Side-chain choices in a minibinder for a Pedobacter DUF5615 protein

How can a small protein grip a surface that mixes charged and oily side chains with the exposed backbone of a strand? Polar groups that give up water need new partners, and nonpolar ones need a matching shape. That is the problem posed by this site on the target, a DUF5615 domain-containing protein from Pedobacter. All structures and binding outcomes here are computed predictions, and none comes from an experiment.

Target sequence: MNTFTNDWEFWLDENISPIIAKWLMEEINIKCISFHFLKLNKTSDIEVYNLARSKEKVIVISKDSDFPELVAWKGTPPKVIFLKFGNCSNKKFYEKLKSKIYDAMEELIYGDLDIFEINKD

Starting binder, 77 residues: MKIDELDDDLLRIIMDMLINDDSRRPNARFYKFRRAGDPYIEYVIFFRDSSGRRYYVVFRAYRDDPDRLRLYDVSRD

In the starting model, the binder's first strand forms backbone hydrogen bonds with target D114, I115 and E117, while several binder side chains gather around target W73 on a helix. Each step ranks a variant against the working design, the best one so far, and only improvements are carried forward.

Binder R35, on the first strand, lies against target E117 and forms a salt bridge with it. Could R to Y at position 35 weaken the interaction? Yes, it likely does. The variant has no reliably modelled placement, so its contacts are unknown, but removing a positive charge beside a glutamate is a plausible cause.

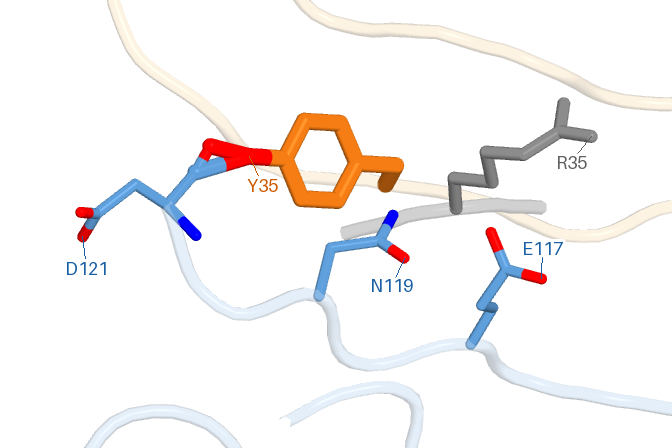
R to Y at position 35, with the old side chain gray, the new one orange, and target E117, N119 and D121 blue. The close-ups each come from a single predicted structure, whose polar contacts are dashed; the text counts only contacts that most of the models share.

Binder A36, in a loop, touches target K100, F116 and I118 and shares a backbone hydrogen bond with E117. What does A to G at position 36 do to the interaction? It is predicted to loosen it. No trustworthy bound structure emerges, though glycine may cost both the methyl group's packing and some backbone rigidity.

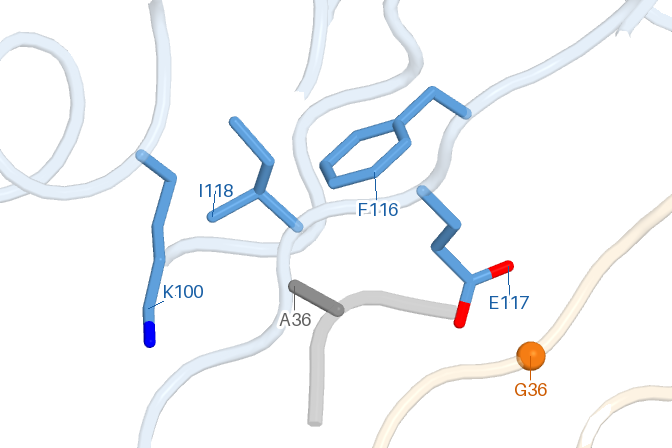
A to G at position 36, overlaid on the working design's pose, with target K100, F116, E117 and I118.

How does R to L at position 35, replacing the partner of target E117, alter the interaction? The predicted interaction is diminished. Where this variant sits is uncertain. Leucine offers a nonpolar surface, which presumably cannot make up for the lost attraction to the carboxylate.

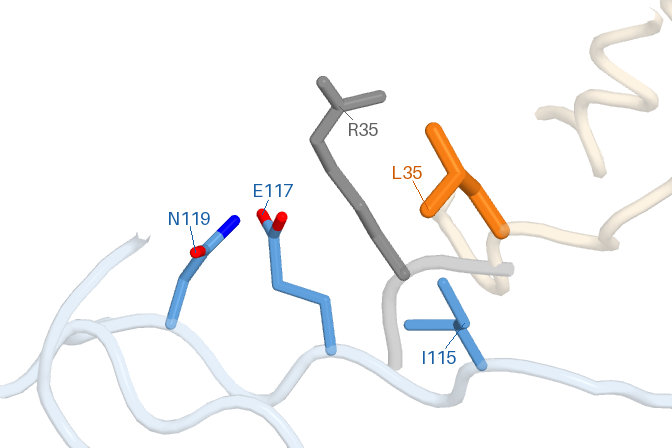
R to L at position 35, overlaid on the working design's pose, with target I115, E117 and N119.

Does A to V at position 36, where alanine meets target K100, F116 and I118, leave binding unchanged? No, predicted binding goes down. The model is too uncertain to supply contacts, but branched valine may crowd the site or strain the loop's backbone.

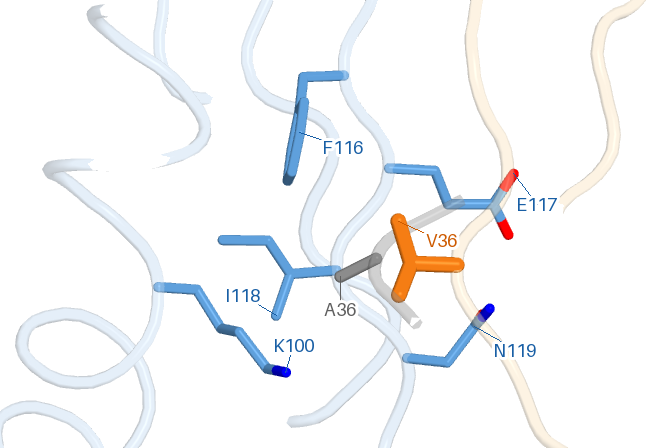
A to V at position 36, with target K100, F116, E117, I118 and N119.

With A to R at position 36, replacing the same methyl group beside target K100 and F116, how does affinity compare with the working design's? It is expected to fall short. No dependable arrangement is found. Arginine may be too large and may be repelled by K100; taken with glycine and valine, it suggests a close fit around alanine.

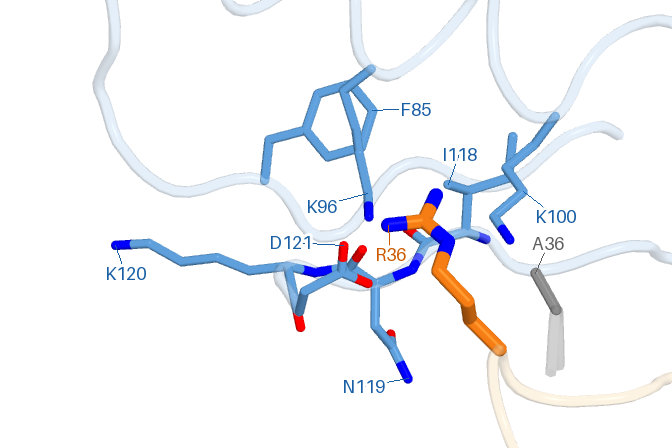
A to R at position 36, overlaid on the working design's pose, with target residues including F85, K96, K100 and I118.

Binder R48, on the second strand, only grazes target W73. Could R to Y at position 48 weaken the interaction? That is unlikely; predicted binding stays similar, and R48 remains. Tyrosine does rest against W73, but the added contact apparently brings no net benefit.

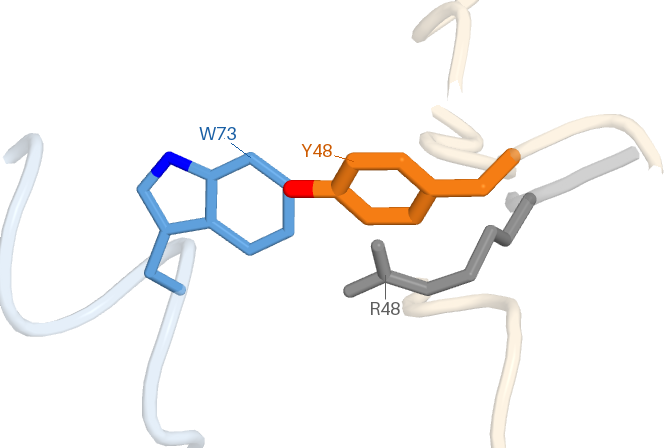
R to Y at position 48, with target W73.

What does R to H at position 35 do, given the arginine's salt bridge to target E117? It loosens the modelled interaction. The variant cannot be placed with confidence. Histidine is polar but shorter and mostly uncharged at neutral pH, so it probably shares the shortcoming of tyrosine and leucine.

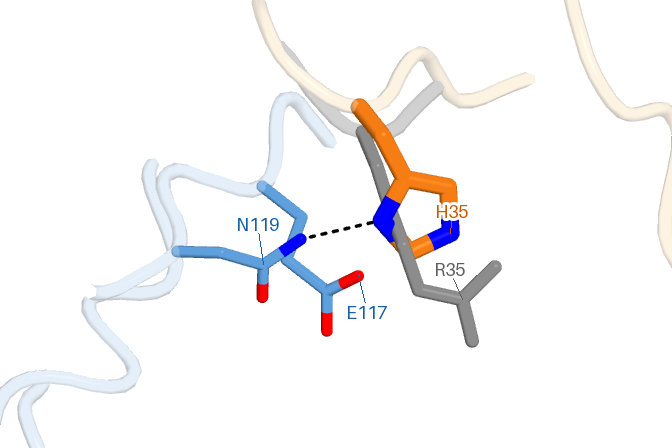
R to H at position 35, with target E117 and N119.

Binder F46, on the second strand, presses against target A72 and W73. How does F to V at position 46 alter the interaction? The predicted interaction is enhanced, and V46 enters the working design. Valine touches W73 but no longer A72. A compact side chain that favors strands may let the sheet settle more comfortably against the helix.

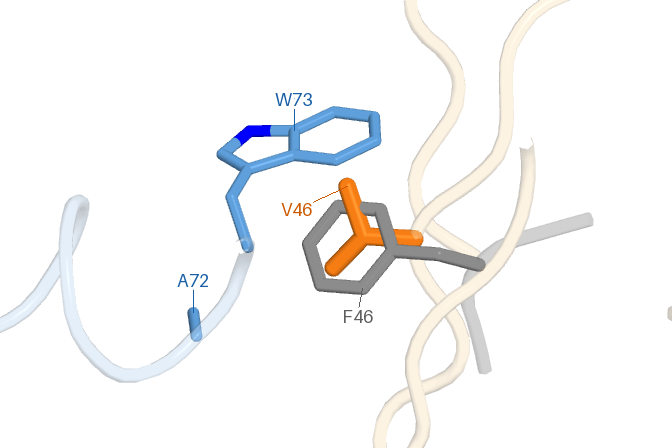
F to V at position 46, with target A72 and W73.

Binder Y56, on the third strand, scarcely reaches target E69. Does Y to R at position 56 leave binding unchanged? No, computed binding goes up, and the edit is kept. R56 forms a salt bridge with E69, so the gain likely comes from giving this acidic helix residue a long, positive partner.

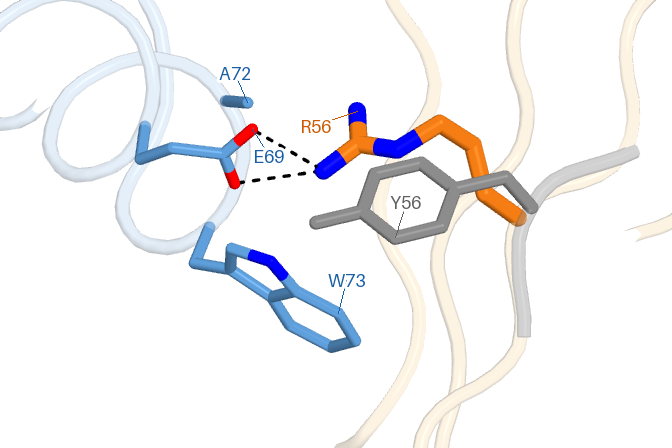
Y to R at position 56, with target E69, A72 and W73.

Binder F33, on the first strand, lies across target I115 and E117. How does the variant with F to T at position 33 compare with the working design? Its predicted affinity falls short. Threonine touches I115 and hydrogen-bonds to its backbone, but loses E117. Meanwhile target E107 gains a salt bridge with binder R63 and loses packing with binder R34. The new polar contacts seem not to repay the loss of the broad ring.

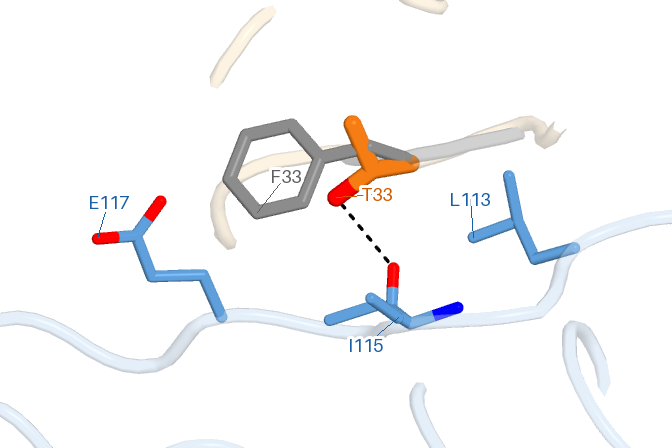
F to T at position 33, with target L113, I115 and E117.

Binder R54, on the third strand, now leans on target W73 and forms a salt bridge with E69. Could R to V at position 54 weaken the interaction? Yes, it is predicted to. Valine still touches W73, but neither it nor binder R56 bridges to E69, which probably accounts for the drop. A hydrogen bond gained between binder R29 and the W73 backbone does not appear to compensate.

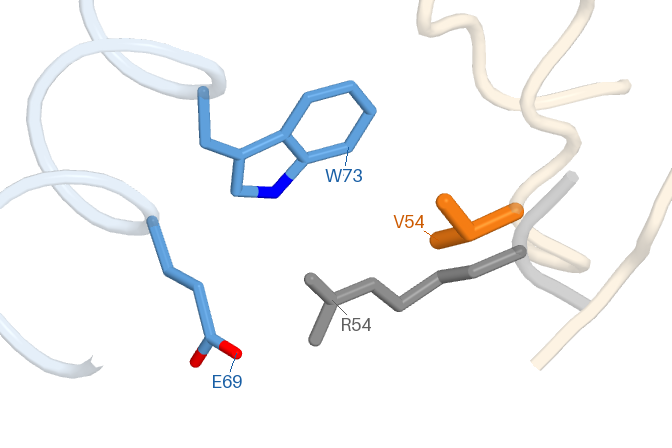
R to V at position 54, with target E69 and W73.

What does R to K at position 54 do to the interaction, with arginine contacting both target E69 and W73? It loosens it, according to the prediction. Lysine keeps the W73 contact but loses the salt bridge. Charge alone seems insufficient here, and arginine's reach and flat guanidinium group may matter.

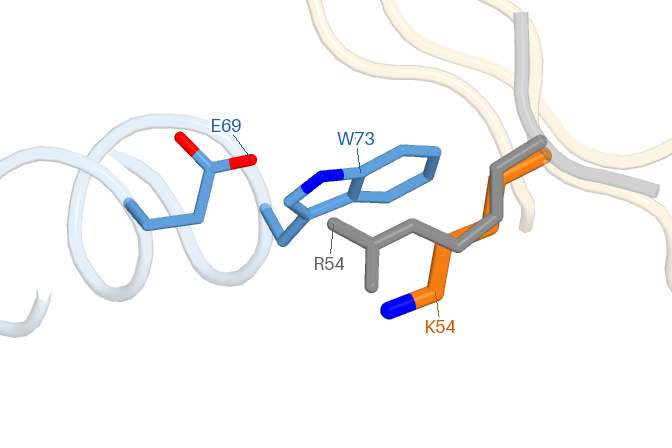
R to K at position 54, with target E69 and W73.

Binder F30 sits on the first strand with no lasting contact to the target. Does F to L at position 30 leave binding unchanged? No, predicted binding goes up, and L30 joins the working design. Leucine makes no consistent contact either, and binder R24 now lies near target R53, a like charge. These contacts do not explain the gain.

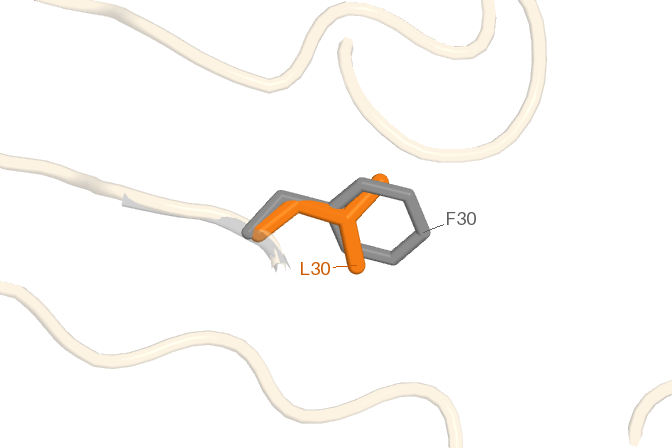
F to L at position 30, with no target residue near enough to draw.

In this working design, binder R54 touches target W73 without bridging to E69. How does the variant with R to M at position 54 compare in affinity? It is computed to fall short. Methionine keeps the W73 contact and binder R29 gains a hydrogen bond to that residue's backbone, but binder R56 loses its bridge to E69. The same happens with valine, suggesting that R54 helps hold its neighbor in place.

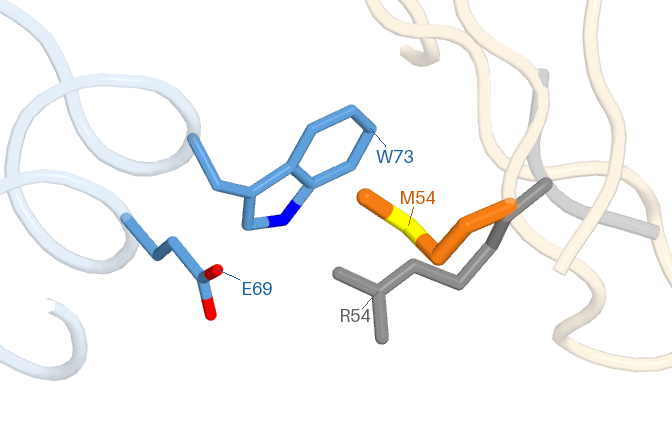
R to M at position 54, with target E69 and W73.

Binder R35 still pairs with target E117. Could R to K at position 35 weaken the interaction? Probably not; modelled binding stays similar, and the working design keeps R35. Lysine lies against target E117 and N119 without a salt bridge. Since tyrosine, leucine and histidine all rank below arginine, a long, positive side chain may matter more than the bridge itself.

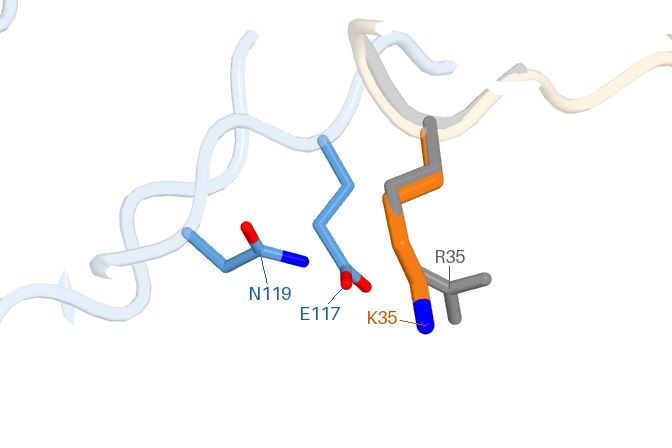
R to K at position 35, with target E117 and N119.

Binder R29, on the first strand, rests against target W73. How does R to W at position 29 alter the interaction? The predicted interaction is greatly diminished. Tryptophan contacts target K74 and G75 instead. Target W73 gains contact with binder R56 but loses it with R48, and binder A36 parts from target K100. Such scattered changes suggest that the bulky ring shifts how the whole binder sits.

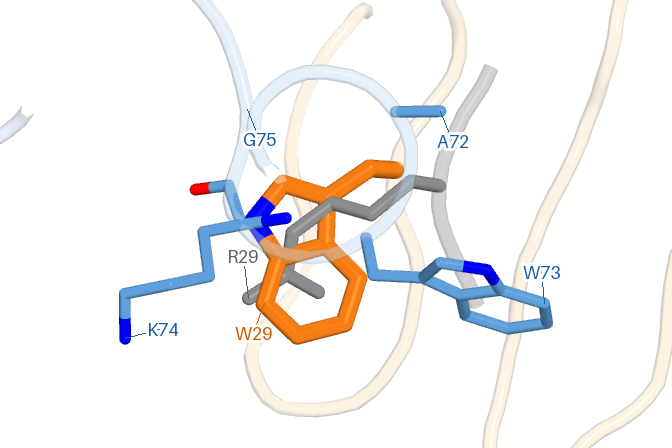
R to W at position 29, with target A72, W73, K74 and G75.

The best design of the series carries F to V at position 46, Y to R at position 56 and F to L at position 30. It ranks far above the start in predicted binding, and its interface is modelled with confidence.

Final sequence: MKIDELDDDLLRIIMDMLINDDSRRPNARLYKFRRAGDPYIEYVIVFRDSSGRRYRVVFRAYRDDPDRLRLYDVSRD

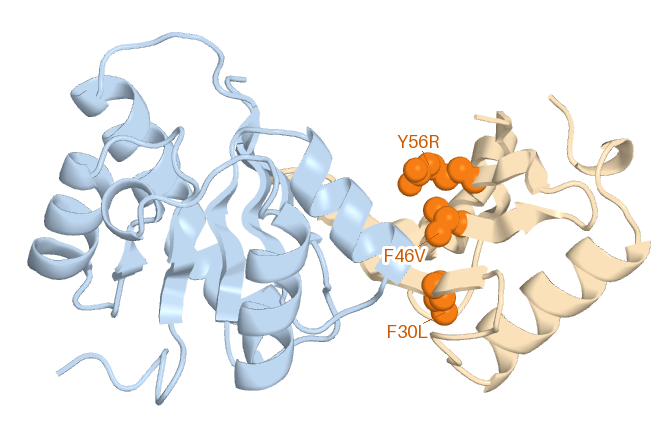
The final complex, with the target pale blue, the binder pale orange and the side chains that differ from the start as orange spheres.

What does this target want from a binder? The predictions favor backbone pairing from binder K32, R34 and A36 to target D114, I115 and E117. Along that stretch they prefer phenylalanine's broad ring at binder position 33, arginine or lysine at 35, and alanine at 36. Binder Y31 and I41 add packing, and R34 bridges to target E107, though no edit tests these.

At the target helix bearing E69 and W73, the predictions favor compact valine at binder position 46 and arginines at 29, 54 and 56. Leucine is preferred at 30 for reasons that remain unclear. They disfavor uncharged residues at 35, anything smaller or larger than alanine at 36, threonine at 33, replacing R54 even with lysine, and especially tryptophan at 29.